Designing a nanobody against a cold shock domain-containing protein

The target is a cold shock domain-containing protein from Chloroflexota, possibly just one domain of it.

Target sequence: MSSRLRAVTCQRCGSGFVLTTNYLDLLARRGVKVVVPALCPTCFLATGPLRKERGKVKWFDSRKHYGFIITEEGREIFFHEKQILGDGLDGPKEGQVALFHVRYRVEGPEALNVELTRG

Starting nanobody: QVKLEESGGGLVQAGGSLRLSCAASGSISSINAMGWFRQAPGKEREFVADIFLGGGRTYYADSVKGRFTIYRDNYKNTVYLQMNSLKPEDTAVYYCNAMRFSDGEEYWGQGTQVTVSS

Modelled complex:
Amino acid sequence: MSSRLRAVTCQRCGSGFVLTTNYLDLLARRGVKVVVPALCPTCFLATGPLRKERGKVKWFDSRKHYGFIITEEGREIFFHEKQILGDGLDGPKEGQVALFHVRYRVEGPEALNVELTRG
Amino acid sequence: QVKLEESGGGLVQAGGSLRLSCAASGSISSINAMGWFRQAPGKEREFVADIFLGGGRTYYADSVKGRFTIYRDNYKNTVYLQMNSLKPEDTAVYYCNAMRFSDGEEYWGQGTQVTVSS
């Protein structure tokens, strides 16, 4: 029986990383229970456990495949259609509640792992 | 009112390059993104690329990624589309588009023909 390390993509920085038992142990000690972690060790140690934020879809352009989410604090967060989890056929609609992680880039924040839920 | 004027289209051999320009004038202070769509004969207009005027974020259709580059001149209200490694399937009328994010208002240019011969 063999065990092999897998490369995983960090949802914060986009870098590939290897899922090790040491990192899984670190996550467990910090109360993070996941099958596949969303963050590389560097981003996790810099930001702590990755918790989803809540907002509402402000608008979405199906031709361009992107839109914006607005949080309760008034922040506008860019998201691309490919970050939407699940296979909902209707696409994002204005006012729809969204749960998401935020990735910070030079161009500004971006929503990742977007869950569109019922309002 | 926002007015968009395209230029730079023409006839080019496959593998060649062209640069399109789109100059914006009028009430442009509220425009958040500028970019390009294209329409080949008998097909629907499709998104090509755009650039956010705040922050400079760019977005490309998969069919042009790596071949086309969109950029702007900070001192002019002009956006450019550099098209490299052109293919016959890039033949289309290219339309400049500008968008205001607050209300979704869009503005369109007249279009410029790009023809890529084999």

Residues are numbered sequentially along each chain, not by an antibody scheme. Every structure here is computed, and every gain or loss is an estimate rather than a measurement.

The starting binder sits against the target's strands and neighbouring loops. Its framework residues Phe37 and Phe47 rest on target Lys64, with Phe37 also reaching Arg63. In CDR2, Asp50 pairs with Lys64, while Phe52 and Tyr59 cover an aromatic patch formed by target Tyr66, Phe68, Phe78 and His80. Binder Arg57 lies along the target stretch from Glu107 to Glu110. In CDR3, Phe101 meets target Trp59 and Phe68, and Glu106 pairs with Arg63 near the like-charged Asp61.

Each trial changes the binder and is compared with the template, the best design so far.

1. Q: Binder Met99, in CDR3, only grazes target Asp61 and Lys64. What does Met99Tyr do? A: It is predicted to be harmful, and the starting design remains the template. The variant has no reliable pose. Tyrosine's long, rigid side chain may be hard to accommodate beside these charged residues.

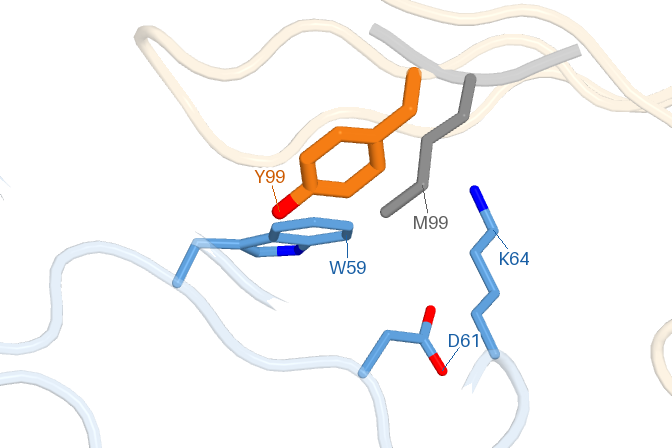
Met99Tyr near target Trp59, Asp61 and Lys64, with the old side chain in gray, the new one in orange and target residues in blue. Throughout, dashed lines are the polar contacts of just the one model drawn; a bond that most other predictions lack is treated as absent in the text.

2. Q: Binder Asp50, in CDR2, forms a salt bridge with target Lys64 and both hydrogen-bonds to and rests against Tyr66. How does Asp50Ile fare? A: It ranks far lower, with no dependable placement on the target. Isoleucine has neither charge nor hydrogen-bonding groups, so it probably leaves the lysine and the tyrosine hydroxyl without their partner.

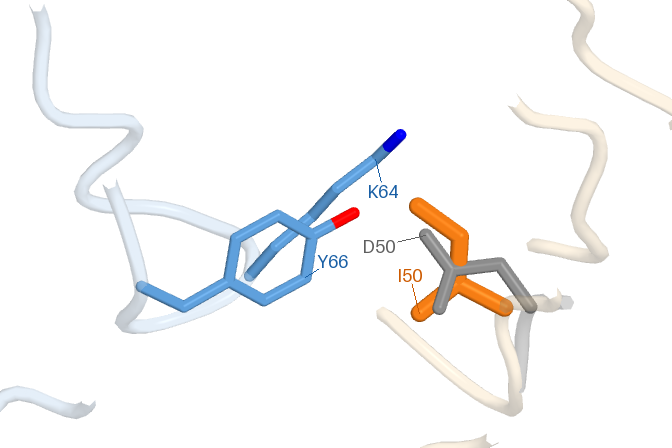
Asp50Ile laid onto the earlier design's pose, with target Lys64 and Tyr66.

3. Q: Binder Met99 makes just glancing contact with target Asp61 and Lys64. What follows from Met99His? A: The modelled interface improves, and this variant becomes the template. His99 hydrogen-bonds to Lys64, and elsewhere binder framework residue Asp62 gains a salt bridge with target Lys82. Histidine's compact ring probably offers the lysine an acceptor in the right place without tyrosine's bulk.

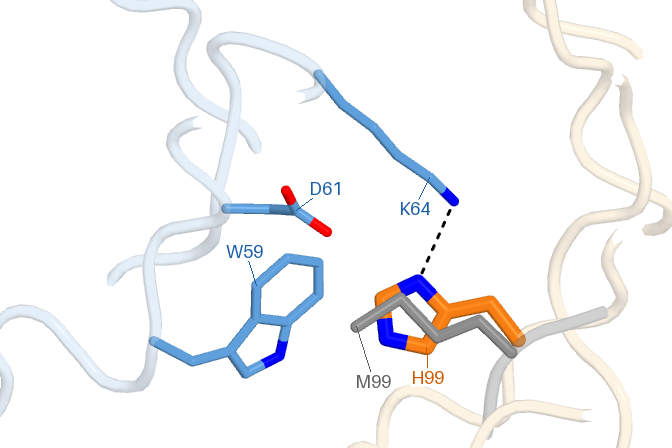
Met99His with target Trp59, Asp61 and Lys64.

4. Q: Binder Asp50 holds target Lys64 by charge and Tyr66 by a hydrogen bond and packing. What is the effect of Asp50Trp? A: Predicted binding is much weaker, and the complex cannot be modelled with confidence. Tryptophan removes the negative charge and probably crowds a spot suited to a short side chain.

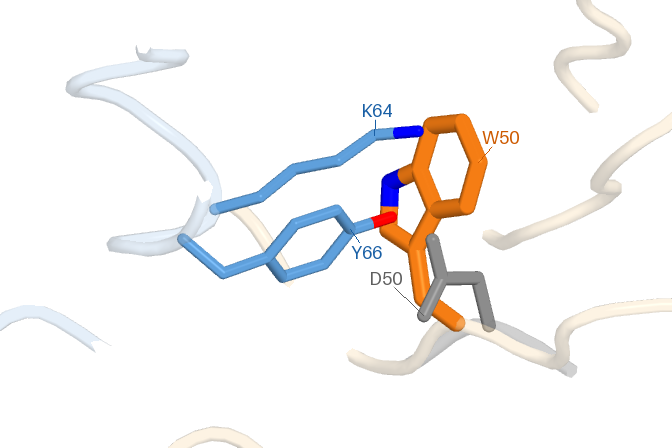
Asp50Trp superimposed on the earlier design's pose, beside target Lys64 and Tyr66.

5. Q: Binder Phe101, in CDR3, lies against target Trp59 and Phe68. How does Phe101Thr compare? A: It comes out far behind in the prediction, without a trustworthy pose. A small, branched threonine is unlikely to cover these target rings as phenylalanine does.

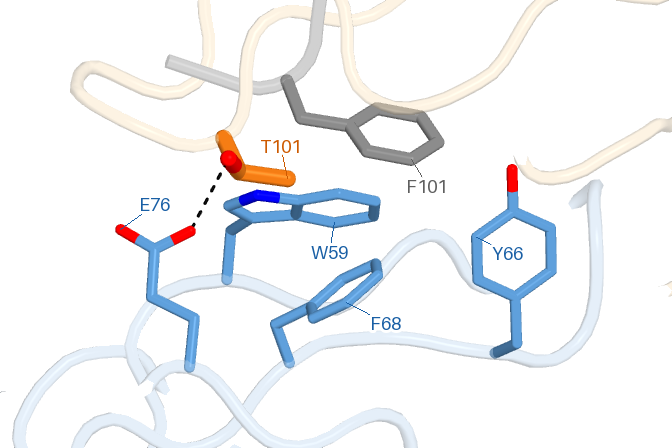
Phe101Thr with target Trp59, Tyr66, Phe68 and Glu76.

6. Q: What happens with Phe101Asn, at the same binder contact with target Trp59 and Phe68? A: The modelled interface deteriorates sharply, and the binder's placement becomes uncertain. Asparagine's short, polar amide probably makes a poor substitute for a broad nonpolar face on this aromatic surface.

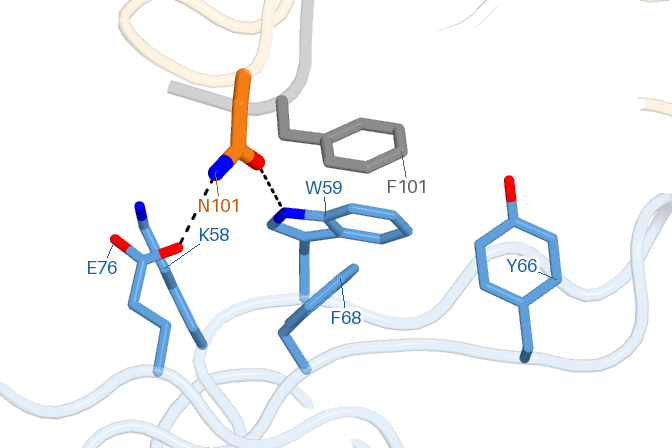
Phe101Asn among target Lys58, Trp59, Tyr66, Phe68 and Glu76.

7. Q: Phe101Tyr adds a hydroxyl to the binder ring that touches target Trp59 and Phe68. Where does it rank? A: It ranks lower. Tyr101 stays against Trp59 and hydrogen-bonds to target Lys64 and Tyr66, but loses the Phe68 contact. Satisfying the hydroxyl may draw the ring away from Phe68, a cost the new bonds do not appear to repay.

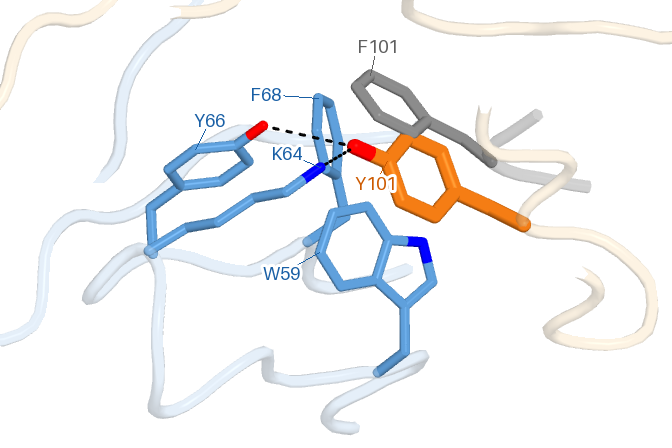
Phe101Tyr with target Trp59, Lys64, Tyr66 and Phe68.

8. Q: Binder His99 hydrogen-bonds to target Lys64. What does His99Asn bring? A: It is predicted to be very harmful, and no convincing pose emerges. Asparagine can also accept hydrogen bonds, so polarity alone is not enough. Histidine's reach and shape may matter, though the contacts do not explain why asparagine does so poorly when methionine is tolerated.

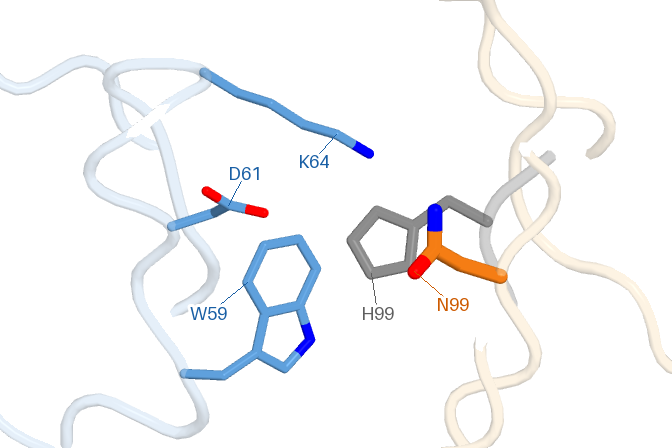
His99Asn near target Trp59, Asp61 and Lys64.

9. Q: In the template, binder Tyr59 of CDR2 packs against target Tyr66 and His80 and hydrogen-bonds to His80. How does Tyr59Arg turn out? A: It ranks far lower and has no reliable binding arrangement. Arginine brings a positive charge to a largely aromatic patch with target Lys64 and Lys82 nearby, which may be unfavorable for both packing and charge.

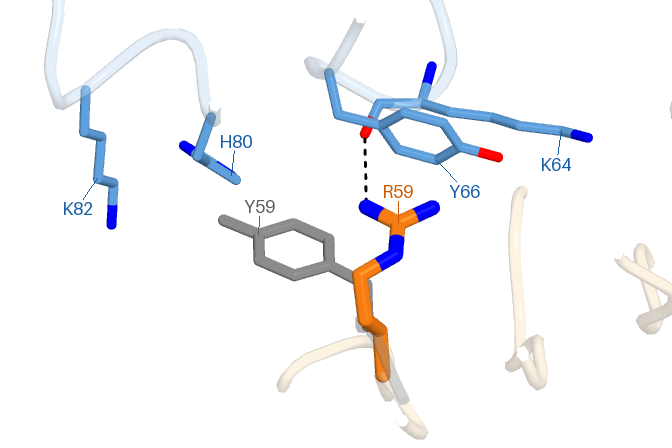
Tyr59Arg with target Lys64, Tyr66, His80 and Lys82.

10. Q: Asp50Phe places a benzene ring where the binder's carboxylate meets target Lys64 and Tyr66. What is the result? A: The variant falls far behind in the prediction, with its pose unresolved. Like isoleucine and tryptophan, phenylalanine cannot form the salt bridge. The shared outcome suggests that nonpolar bulk cannot replace aspartate's polar interactions here.

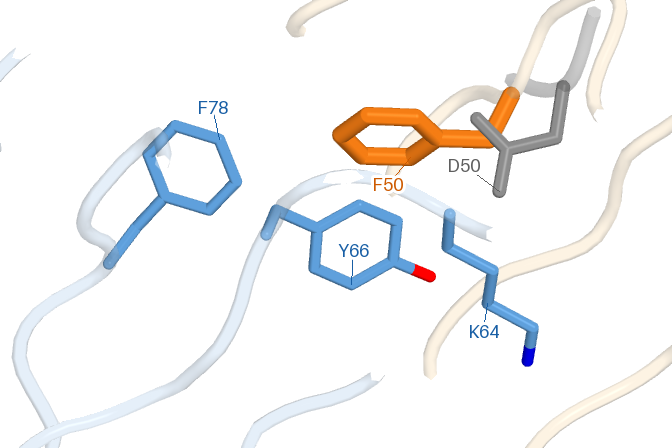
Asp50Phe with target Lys64, Tyr66 and Phe78.

11. Q: Binder Glu106, in CDR3, forms a salt bridge with target Arg63. What does shortening it through Glu106Asp do? A: Predicted binding is weaker. Asp106 still pairs with Arg63, so the contacts alone do not account for the drop. Glutamate's extra carbon may allow a more comfortable geometry.

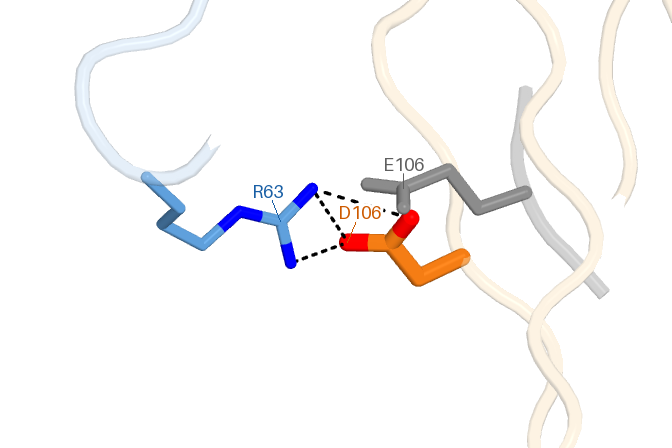
Glu106Asp beside target Arg63.

12. Q: How does Phe101Ile affect the binder's contact with target Trp59 and Phe68? A: The modelled interface deteriorates greatly, leaving no credible pose. Isoleucine is nonpolar, so hydrophobicity by itself seems insufficient. Like threonine, it branches close to the backbone and lacks a flat face to lay against the target's rings.

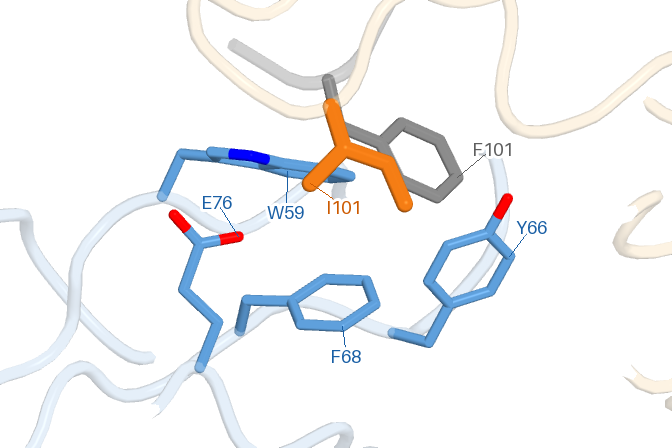
Phe101Ile near target Trp59, Tyr66, Phe68 and Glu76.

13. Q: Binder Asn97, at the base of CDR3, only brushes target Lys64. What comes of Asn97Tyr? A: It is predicted to be harmful. Tyr97 both hydrogen-bonds to Lys64 and packs against it, so the added contacts leave the result unexplained. The larger side chain may disturb the binder residues already gathered around that lysine.

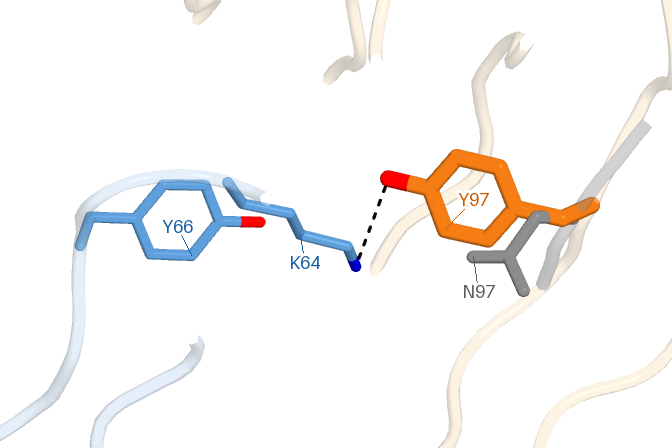
Asn97Tyr with target Lys64 and Tyr66.

14. Q: Phe101Leu puts leucine in place of the binder ring resting on target Trp59 and Phe68. How does it fare? A: It comes out behind in the prediction. Leu101 keeps Trp59 but loses Phe68. Binder Arg57 gains a hydrogen bond to the backbone of target Glu107, while binder Phe52 loses contact with target Phe78 and binder His99 loses its bond to Lys64. Leucine seems to fill the site only partly, letting the wider interface shift.

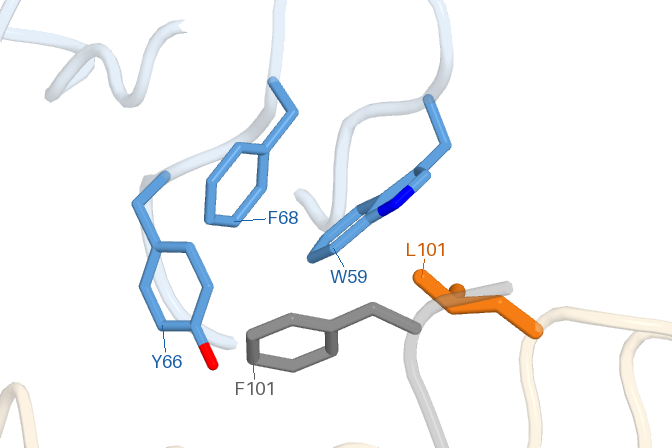
Phe101Leu with target Trp59, Tyr66 and Phe68.

15. Q: Binder Gly104, in CDR3, makes no consistent contact with the target. What does Gly104Leu do? A: It is predicted to be helpful and joins His99 in the template. Leu104 packs against target Trp59, although the salt bridge between binder Asp62 and target Lys82 disappears. Leucine probably covers more of the tryptophan's nonpolar surface while leaving binder Phe101 in place.

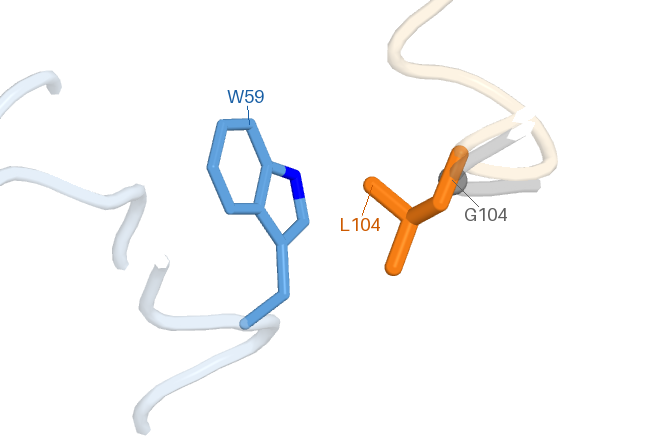
Gly104Leu beside target Trp59.

16. Q: Binder Asn97 has only a faint contact with target Lys64. Where does Asn97Thr rank? A: It ranks far lower, and its position on the target is uncertain. So slight a contact does not explain so large a loss. Since tyrosine also falls behind, asparagine may help shape the base of CDR3 or the surroundings of the lysine.

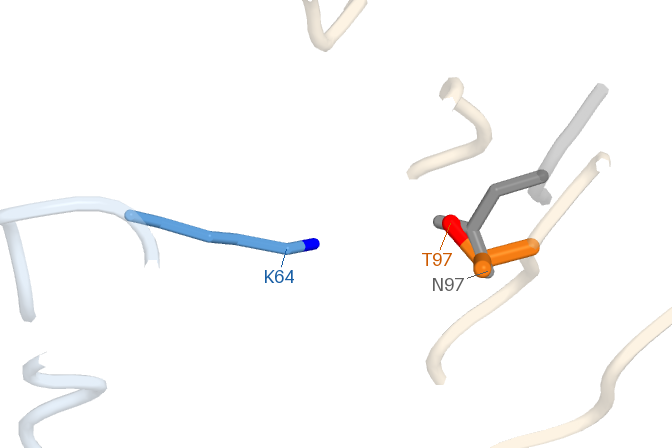
Asn97Thr near target Lys64.

17. Q: Glu106Lys reverses the charge of the binder residue paired with target Arg63. What follows? A: Predicted binding is far weaker, with no dependable pose. Target Asp61 is nearby, but lysine probably gains less from it than it loses by replacing attraction to Arg63 with repulsion. This fits the smaller loss with aspartate, which keeps the negative charge.

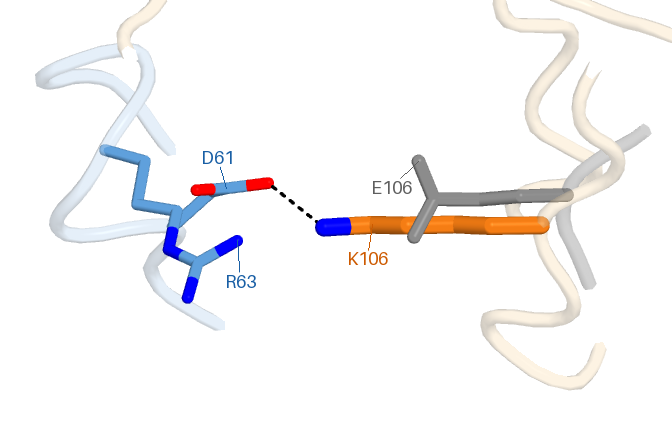
Glu106Lys with target Asp61 and Arg63.

18. Q: Binder Tyr59 rests on target Tyr66 and His80, with a hydrogen bond to the latter. How does Tyr59Met compare? A: It comes out ahead in the prediction and becomes the template. Met59 gives up the hydrogen bond but packs against target Tyr66, Phe78 and His80. Salt bridges also return between binder Arg57 and target Glu110, and between binder Asp62 and target Lys82. Flexible like arginine but uncharged, methionine may mould to the aromatic patch and let its neighbours settle.

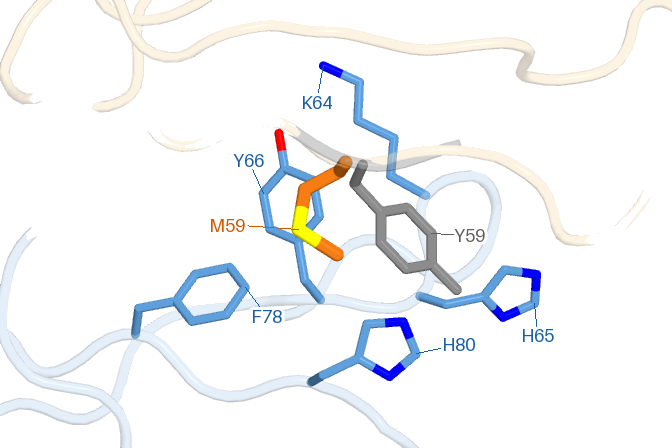
Tyr59Met with target Lys64, His65, Tyr66, Phe78 and His80.

The best design overall carries Tyr59Met/Met99His/Gly104Leu. It ranks far higher than the start, and its interface is predicted with confidence.

Final nanobody: QVKLEESGGGLVQAGGSLRLSCAASGSISSINAMGWFRQAPGKEREFVADIFLGGGRTMYADSVKGRFTIYRDNYKNTVYLQMNSLKPEDTAVYYCNAHRFSDLEEYWGQGTQVTVSS

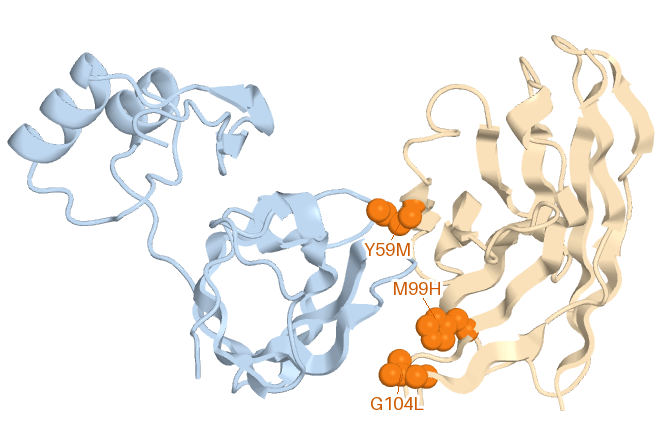
The whole final complex, with the target in pale blue, the binder in pale orange and the side chains that differ from the start as orange spheres.

What does this target want from a binder? Around target Lys64, the predictions favor aspartate at binder position 50, which also hydrogen-bonds to target Tyr66, and histidine at 99. They favor keeping binder Asn97 despite its faint contact, and the length and negative charge of binder Glu106 opposite target Arg63.

On the target's aromatic surface, they favor uncharged side chains of the right shape: phenylalanine at binder position 101 to span Trp59 and Phe68, leucine at 104 against Trp59, and methionine at 59 across Tyr66, Phe78 and His80. Binder Phe37, Phe47 and Phe52 add packing, and Arg57 and Asp62 add salt bridges, but their importance is untested because no trial changes them.

The predictions argue against nonpolar replacements at binder position 50, positive charge at 59 or 106, tyrosine or asparagine at 99, tyrosine or threonine at 97, and smaller or more polar side chains at 101. Extra hydrogen bonds alone do not ensure a higher rank; the predictions favor additions that preserve the aromatic packing and the charge pairing with target Arg63 and Lys64.